# Editing an antibody Fv against a bacterial DUF5615 protein

Our target is a bacterial DUF5615 domain-containing protein: MIKFLADENFNNQIVRGILRQNPDIDLVRVQDVNLSGFDDPTVLDWAAKQERIVLTHDVATMITFAYQRIQVGLSMPGLFEVSRRVPVGLAIEEIILIAECSLEGEWEGQVRFLPLR

We start from this Fv, numbered sequentially along each chain: VH: QVQLVQSGAEVKKPGSSVKVSCKASGGSFSEYPISWVRQAPGQGLEWMGGILPLADVTNYAQKFQGRVTITADESTSTAYMELSSLRSEDTAVYYCARNGFGIIGGHITPDDSSFIWGQGTTVTVSS VL: QSALTQPASVSASPGQSITISCTGTSSDIGGNNSVSWYQQHPGKAPKLLIFDVSKRASGVSHRFSGSKSGNTASLTISGLQAEDEADYYCSSFIPDLKIVFGTGTKVTVL

The two are predicted to dock like this:
Amino acid sequence: MIKFLADENFNNQIVRGILRQNPDIDLVRVQDVNLSGFDDPTVLDWAAKQERIVLTHDVATMITFAYQRIQVGLSMPGLFEVSRRVPVGLAIEEIILIAECSLEGEWEGQVRFLPLR
Amino acid sequence: QVQLVQSGAEVKKPGSSVKVSCKASGGSFSEYPISWVRQAPGQGLEWMGGILPLADVTNYAQKFQGRVTITADESTSTAYMELSSLRSEDTAVYYCARNGFGIIGGHITPDDSSFIWGQGTTVTVSS
Amino acid sequence: QSALTQPASVSASPGQSITISCTGTSSDIGGNNSVSWYQQHPGKAPKLLIFDVSKRASGVSHRFSGSKSGNTASLTISGLQAEDEADYYCSSFIPDLKIVFGTGTKVTVL
Repeated sequence: MIKFLADENFNNQIVRGILRQNPDIDLVRVQDVNLSGFDDPTVLDWAAKQERIVLTHDVATMITFAYQRIQVGLSMPGLFEVSRRVPVGLAIEEIILIAECSLEGEWEGQVRFLPLR
Repeated sequence: QVQLVQSGAEVKKPGSSVKVSCKASGGSFSEYPISWVRQAPGQGLEWMGGILPLADVTNYAQKFQGRVTITADESTSTAYMELSSLRSEDTAVYYCARNGFGIIGGHITPDDSSFIWGQGTTVTVSS
Repeated sequence: QSALTQPASVSASPGQSITISCTGTSSDIGGNNSVSWYQQHPGKAPKLLIFDVSKRASGVSHRFSGSKSGNTASLTISGLQAEDEADYYCSSFIPDLKIVFGTGTKVTVL
């Protein structure tokens, strides 16, 4: 099952909803792993070493650093953006489906905007 | 290949607004950041702002914050830049451009198709 | 965000080599590989020469090459030809979808 890291500003209602519906999903928050206040390159590097997909509401800054990792041949397991306009219930359902149905490494080098089209 | 085709030249009075269009034809639109860049006569290139339609993310240069609005219409593959409260120093050629990367099939990749310029739109502001 | 610094002009004779510098900071050049070079002839839109520091765009002559050292990117034009007389701009794609352009360099072929 694929693993996630929610960035510091990711909506806690979504995090709690995911874990309530499927407590076997491995999802941690930046604040849970002592990365609060760290810059995006550090967060992305930690996520890559942990083989975690990053969840964010604000991809614009992170996408540049994700690209920089790819440019130099470093791993980027995945970066998922959920718009703040997406209903919480839909975000929860979509992330659970991805967690249960994805193969390991499926999202390497990818940036996706949830819900998937 | 993909082309960025801009709307025609405009002559405007001080205090008015201008809206320039930029249509992507022959390929993908929403997966590429689109920048608006201007060039006053005899001057260099100046970034005004950009949009990534796929993410619905827009950002502006500080200098233009409050006067510029950048939007996109995915159904027509068209980006727009509107500049308000025009002054004579806004006389310039306005370009739309891709000058970064694309998110192709979810993958972040640069290639030649990630770097395309529109033909430019001359905006003249005179009293 | 300050513009990237380029020399205002460079001139040389046909067949010579020139190098155009593009100096920024650790955040826009030093630690960033999203550096591009554009050629602009009068009345035309800019044309991509180099992206990702050193990658040549399709159809661009091998006389054009790019490199980076520290906070300075460089464009080298070898075997200078009359059609190379143009303005040249570097750029860096930085966080939040922003682009920083260089101040521009006019190349004159003597």

Every structure and binding effect we discuss is a computational prediction, not a measurement.

## Heavy-chain G106A/I108L, light-chain P95G

The predicted consequence of G106A/I108L/P95G is much weaker binding. In the starting design, heavy-chain Gly106 pairs backbones with target Val111, heavy-chain Ile108 sits among target Ala66, Tyr67, Ile70 and Val111, and light-chain Pro95 covers target Thr64 and Phe65. The mutant cannot be placed reliably, so we cannot see what gives way.

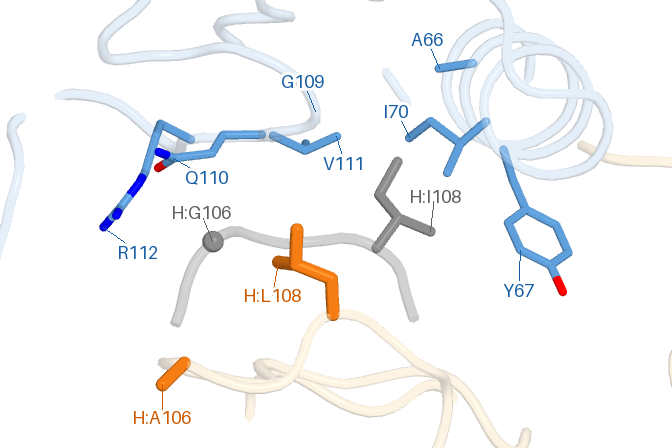
Heavy-chain G106A/I108L overlaid on the starting pose, with old side chains gray, new ones orange, and target residues including Tyr67, Ile70 and Val111 blue. The close-ups each come from a single predicted structure, whose polar contacts are dashed; the description keeps to bonds found in a majority of the models.

## Light-chain G31Q/I94F/L97M

For binding, G31Q/I94F/L97M is predicted to be very harmful. The original residues only graze the target, yet heavy-chain Ile103 now leaves target Phe113, and light-chain Asp96 loses its hydrogen bond to target Thr61. Peripheral edits may shift how the Fv sits.

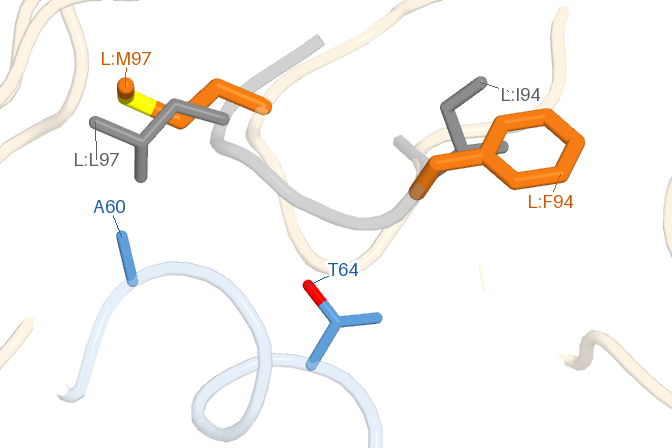
Light-chain I94F/L97M near target Ala60 and Thr64.

## Light-chain N32F/D96G

The binder with N32F/D96G is predicted to outbind the starting design and becomes the current lead. Light-chain position 32 trades a hydrogen bond to target Gln68 for a ring lying against Thr64 and Phe65 on the target helix, while the backbone of light-chain Gly31 picks up Gln68.

Light-chain position 96 gives up its bond to target Thr61 and pairs backbones with Ala60, perhaps because glycine can adopt angles that other residues resist. Some contacts elsewhere lapse, and we cannot credit either edit alone.

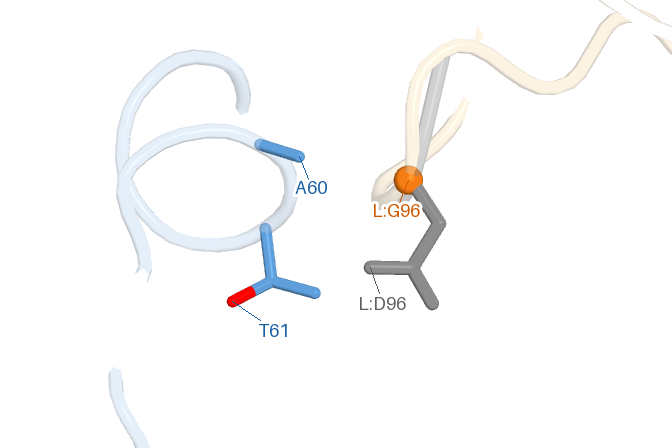
Light-chain D96G near target Ala60 and Thr61.

## Heavy-chain L54I/G106N

With L54I/G106N, the binder is expected to bind less tightly than the current lead. The isoleucine still meets target Phe113, and the asparagine keeps the backbone bond to target Val111 while adding contact with Arg112. These contacts do not explain the decline.

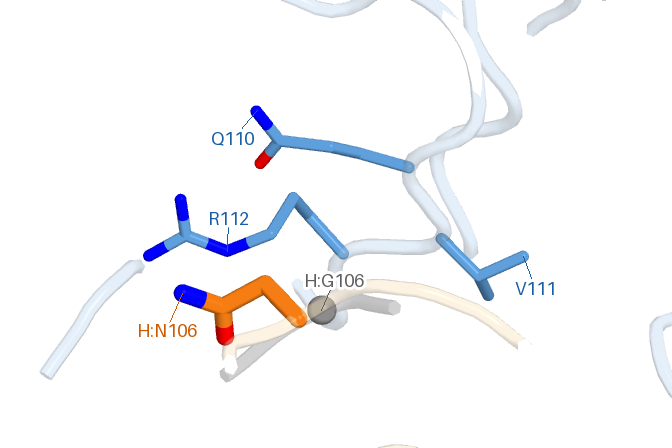
Heavy-chain G106N beside target Gln110, Val111 and Arg112.

## Heavy-chain G105S/I108P

Carrying G105S/I108P, the binder forms a weaker modelled interaction than the current lead. The serine retains the backbone bond to target Arg112, and the proline touches target Ile70 as well as Tyr67 and Val111. With contacts preserved, the cost may lie in restricting the loop's shape.

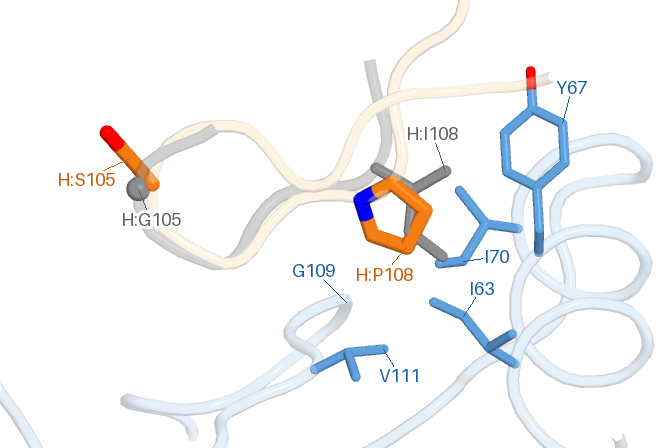
Heavy-chain G105S/I108P near target Tyr67, Ile70 and Val111.

## Heavy-chain I103F, light-chain D52N

The computed consequence of I103F/D52N is weakened binding. The phenylalanine keeps target Ile63 and Phe113 and reaches Val111, while the asparagine hydrogen-bonds to target Gln71 as well as Tyr67. Added contact brings no advantage here, and the reason is unclear.

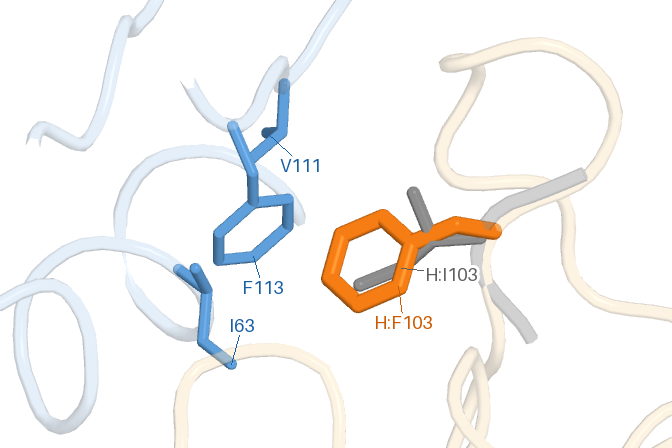
Heavy-chain I103F among target Ile63, Val111 and Phe113.

## Heavy-chain F101L, light-chain S34P/D52P

For predicted binding, F101L/S34P/D52P is severely harmful. Heavy-chain Phe101 spans target Ile63 and Tyr67, whereas leucine holds only Tyr67. Light-chain Pro34 moves against that tyrosine, but light-chain Pro52 lacks the aspartate's hydrogen bond to it. Light-chain Phe32 also leaves target Thr64 and Phe65, suggesting that the prolines distort their loops.

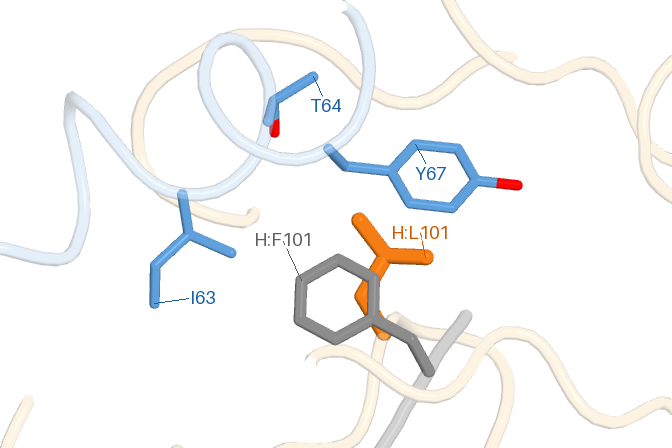
Heavy-chain F101L near target Ile63, Thr64 and Tyr67.

## Heavy-chain G105R/P110V, light-chain F32N

The binder with G105R/P110V/F32N roughly matches the current lead in predicted binding and is not adopted. The arginine keeps the backbone bond to target Arg112, and the valine stays against target Tyr67. The restored asparagine exchanges target Thr64 and Phe65 for its old bond to Gln68. Light-chain position 32 may therefore accept either chemistry, unless the other edits mask a loss.

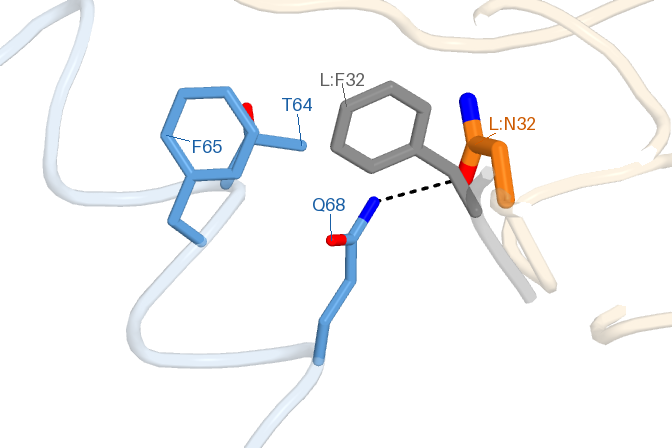
Light-chain F32N near target Thr64, Phe65 and Gln68.

## Light-chain S34D/G96A

With S34D/G96A, we expect the binder to bind far less tightly. The aspartate gains a hydrogen bond to target Tyr67, but the alanine loses glycine's backbone pairing with target Ala60. Light-chain Gly31 and Phe32 also lose their holds on the helix. Either edit could be unsettling these light-chain loops.

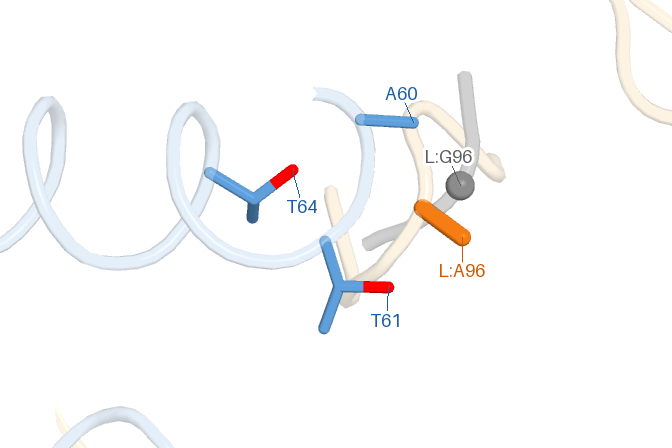
Light-chain G96A near target Ala60, Thr61 and Thr64.

## Heavy-chain D56W/G105W/G106V

Carrying D56W/G105W/G106V, the binder forms a much weaker predicted interaction. Heavy-chain Trp56 rests against target Ser83 and Arg85 without the former salt bridge to Arg85. Heavy-chain Trp105 keeps the bond to target Arg112, but heavy-chain Val106 bonds to target Gln110 instead of Val111. A branched side chain may fit poorly where the backbones meet.

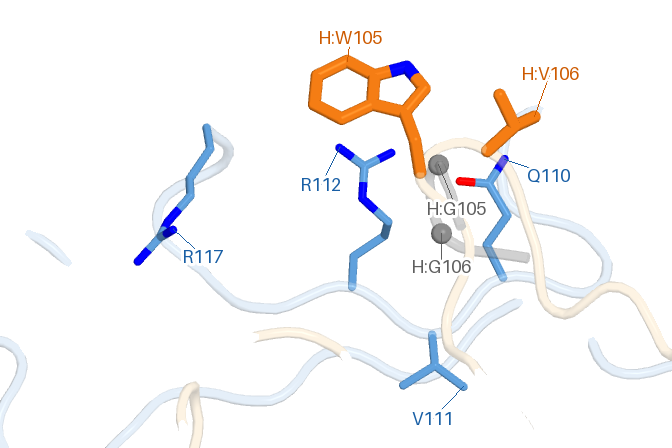
Heavy-chain G105W/G106V near target Gln110, Val111 and Arg112.

## Heavy-chain F101I, light-chain G31S/L97V

The predicted result of F101I/G31S/L97V is greatly weakened binding. The edits replace the ring spanning target Ile63 and Tyr67, the glycine bonded to target Gln68, and a leucine brushing target Ala60. No trustworthy arrangement of the complex emerges, so the cause stays open.

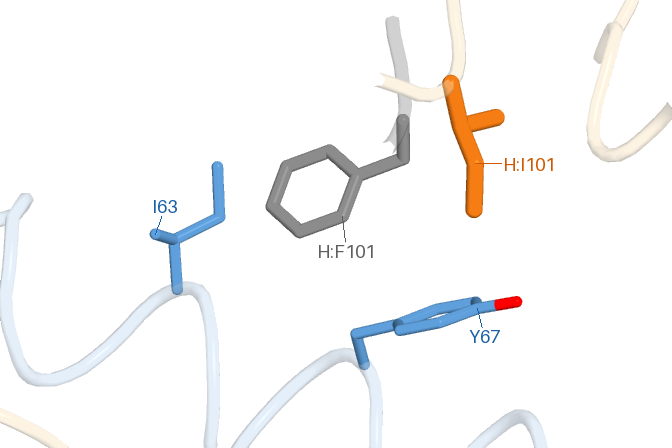
Heavy-chain F101I overlaid on the current lead's pose, beside target Ile63 and Tyr67.

## Heavy-chain A55D/F101M

For binding, A55D/F101M is computed to be very damaging. Where alanine touched target Phe113, aspartate hydrogen-bonds to target Ser83 and Arg85 but sits close to Glu81, and those negative charges probably repel. Meanwhile, the methionine keeps target Tyr67 but swaps Ile63 for Thr64.

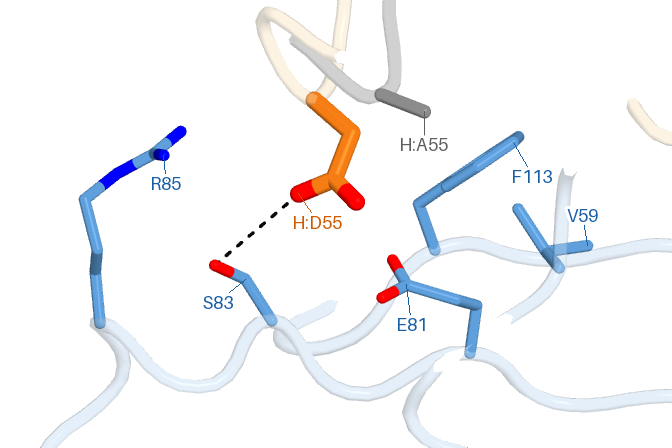
Heavy-chain A55D near target Glu81, Ser83, Arg85 and Phe113.

## Heavy-chain F101W, light-chain F93N

The binder with F101W/F93N is predicted to about equal the current lead, which we keep. The tryptophan holds target Ile63 but releases Tyr67, and the asparagine loses only a faint contact with target Thr64. Compared with leucine and methionine, this hints that an aromatic ring reaching Ile63 matters most at heavy-chain position 101.

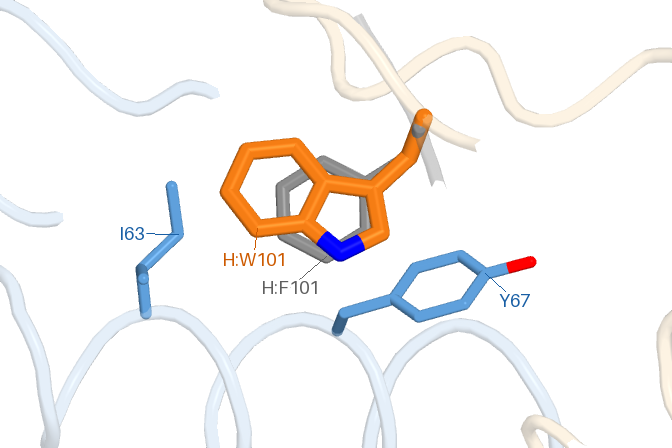
Heavy-chain F101W beside target Ile63 and Tyr67.

## Heavy-chain A55M/G105T

With A55M/G105T, the binder is expected to bind much less tightly. The methionine extends beyond target Phe113 to Val59, Glu81, Val82 and Ser83, while the threonine loses the backbone bond to target Arg112. Crowding, the lost bond or both could be responsible.

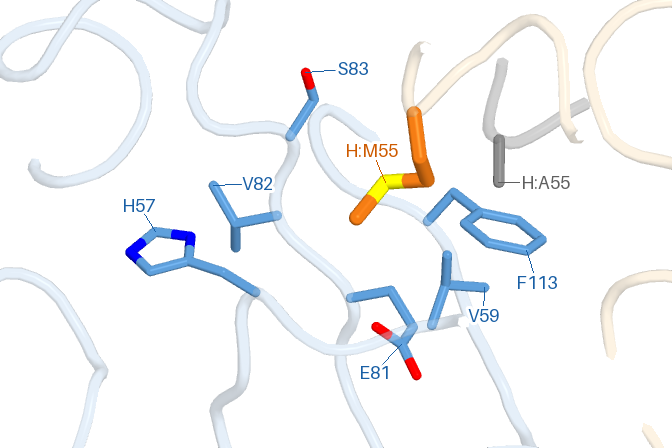
Heavy-chain A55M among target Val59, Glu81, Ser83 and Phe113.

## Heavy-chain H107F/P110V

Carrying H107F/P110V, the binder forms a stronger predicted interaction and becomes the current lead. Histidine touched target Gln110, and the larger, less polar phenylalanine covers Gly109 too. Valine takes over proline's contact with target Tyr67. Since P110V appeared earlier in a neutral mutant, the ring is a plausible contributor, but neither edit is isolated.

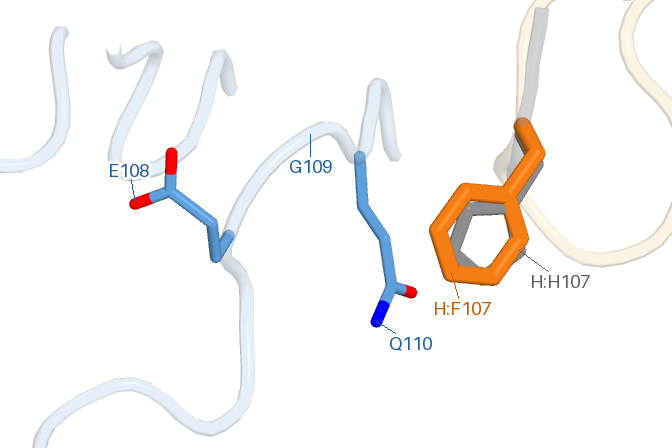
Heavy-chain H107F beside target Glu108, Gly109 and Gln110.

## Heavy-chain D56N/V110A

The modelled consequence of D56N/V110A is essentially preserved binding, and the current lead stays. The salt bridge to target Arg85 disappears, and the alanine scarcely reaches target Tyr67. Both contacts seem dispensable, although heavy-chain Ile108 reaching target Ile70 and light-chain Asp52 bonding to target Gln71 may compensate.

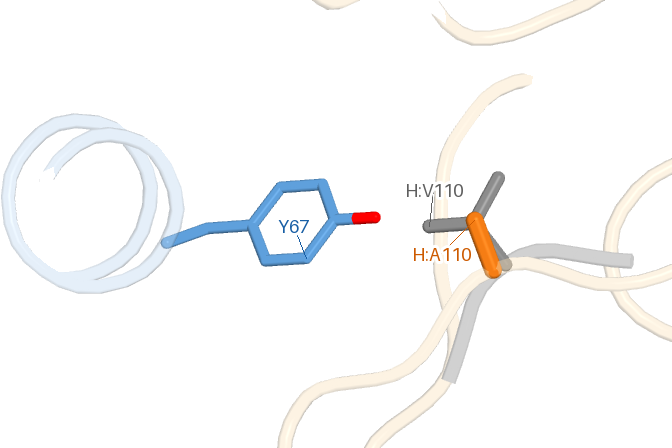
Heavy-chain V110A beside target Tyr67.

## Heavy-chain A55G/N99D, light-chain N33S

The binder with A55G/N99D/N33S is predicted to outbind the current lead and replaces it. The glycine largely gives up target Phe113, but heavy-chain Leu52 now meets that ring and heavy-chain Ile103 reaches target Val111, perhaps because removing a methyl group lets the loops settle.

The serine turns a glancing contact with target Gln71 into a hydrogen bond. Heavy-chain position 99 has no lasting target contact before or after, so any effect there is probably indirect. We cannot separate these contributions.

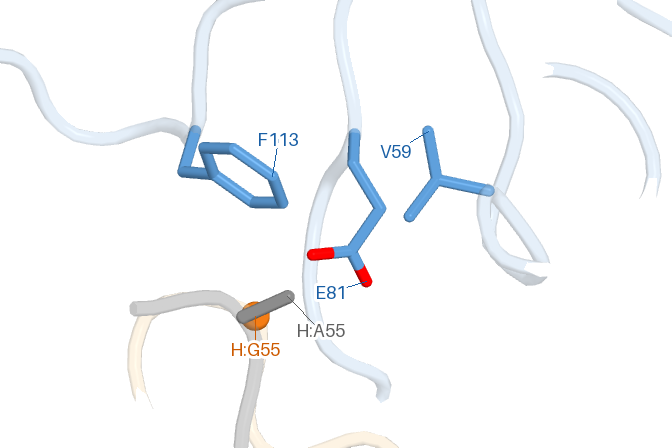
Heavy-chain A55G near target Val59, Glu81 and Phe113.

## The resulting design

The best design combines heavy-chain A55G/N99D/H107F/P110V with light-chain N32F/N33S/D96G, and its predicted binding is far better than the start's.

Here is its sequence: VH: QVQLVQSGAEVKKPGSSVKVSCKASGGSFSEYPISWVRQAPGQGLEWMGGILPLGDVTNYAQKFQGRVTITADESTSTAYMELSSLRSEDTAVYYCARDGFGIIGGFITVDDSSFIWGQGTTVTVSS VL: QSALTQPASVSASPGQSITISCTGTSSDIGGFSSVSWYQQHPGKAPKLLIFDVSKRASGVSHRFSGSKSGNTASLTISGLQAEDEADYYCSSFIPGLKIVFGTGTKVTVL

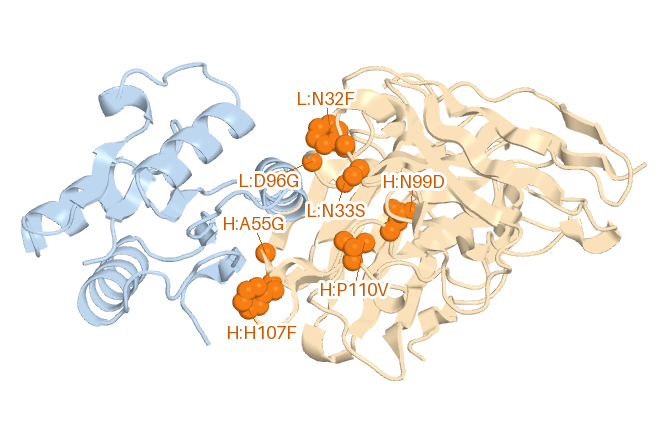
The whole final complex, with the target pale blue, the binder pale orange, and side chains that differ from the start as orange spheres.

## What this target wants

Because every mutant combines edits, our lessons about single positions are inferences.

Along the target strand from Gln110 to Phe113, the predictions favor backbone hydrogen bonds flanked by hydrophobic side chains. Heavy-chain Gly105 and Gly106 supply the bonds, with heavy-chain Leu52, Leu54, Ile103, Phe107 and Ile108 around them. Every mutant replacing Gly106 fares worse, whereas position 105 appears to tolerate arginine. Heavy-chain position 55 does best small.

On the target helix, they favor an aromatic residue at heavy-chain position 101 against Ile63, light-chain Phe32 and Pro95 over Thr64 and Phe65, and polar partners for Tyr67 and Gln71, here light-chain Asp52 and Ser33. Glycine at light-chain position 96 suits backbone pairing with nearby target Ala60.

The predictions argue against bulk or negative charge at heavy-chain position 55, near target Glu81, nonaromatic residues at heavy-chain position 101, and prolines at light-chain positions 34 and 52. They also favor protecting the backbone pairings over simply adding contacts, since several mutants touch more of the target and are still expected to bind less well.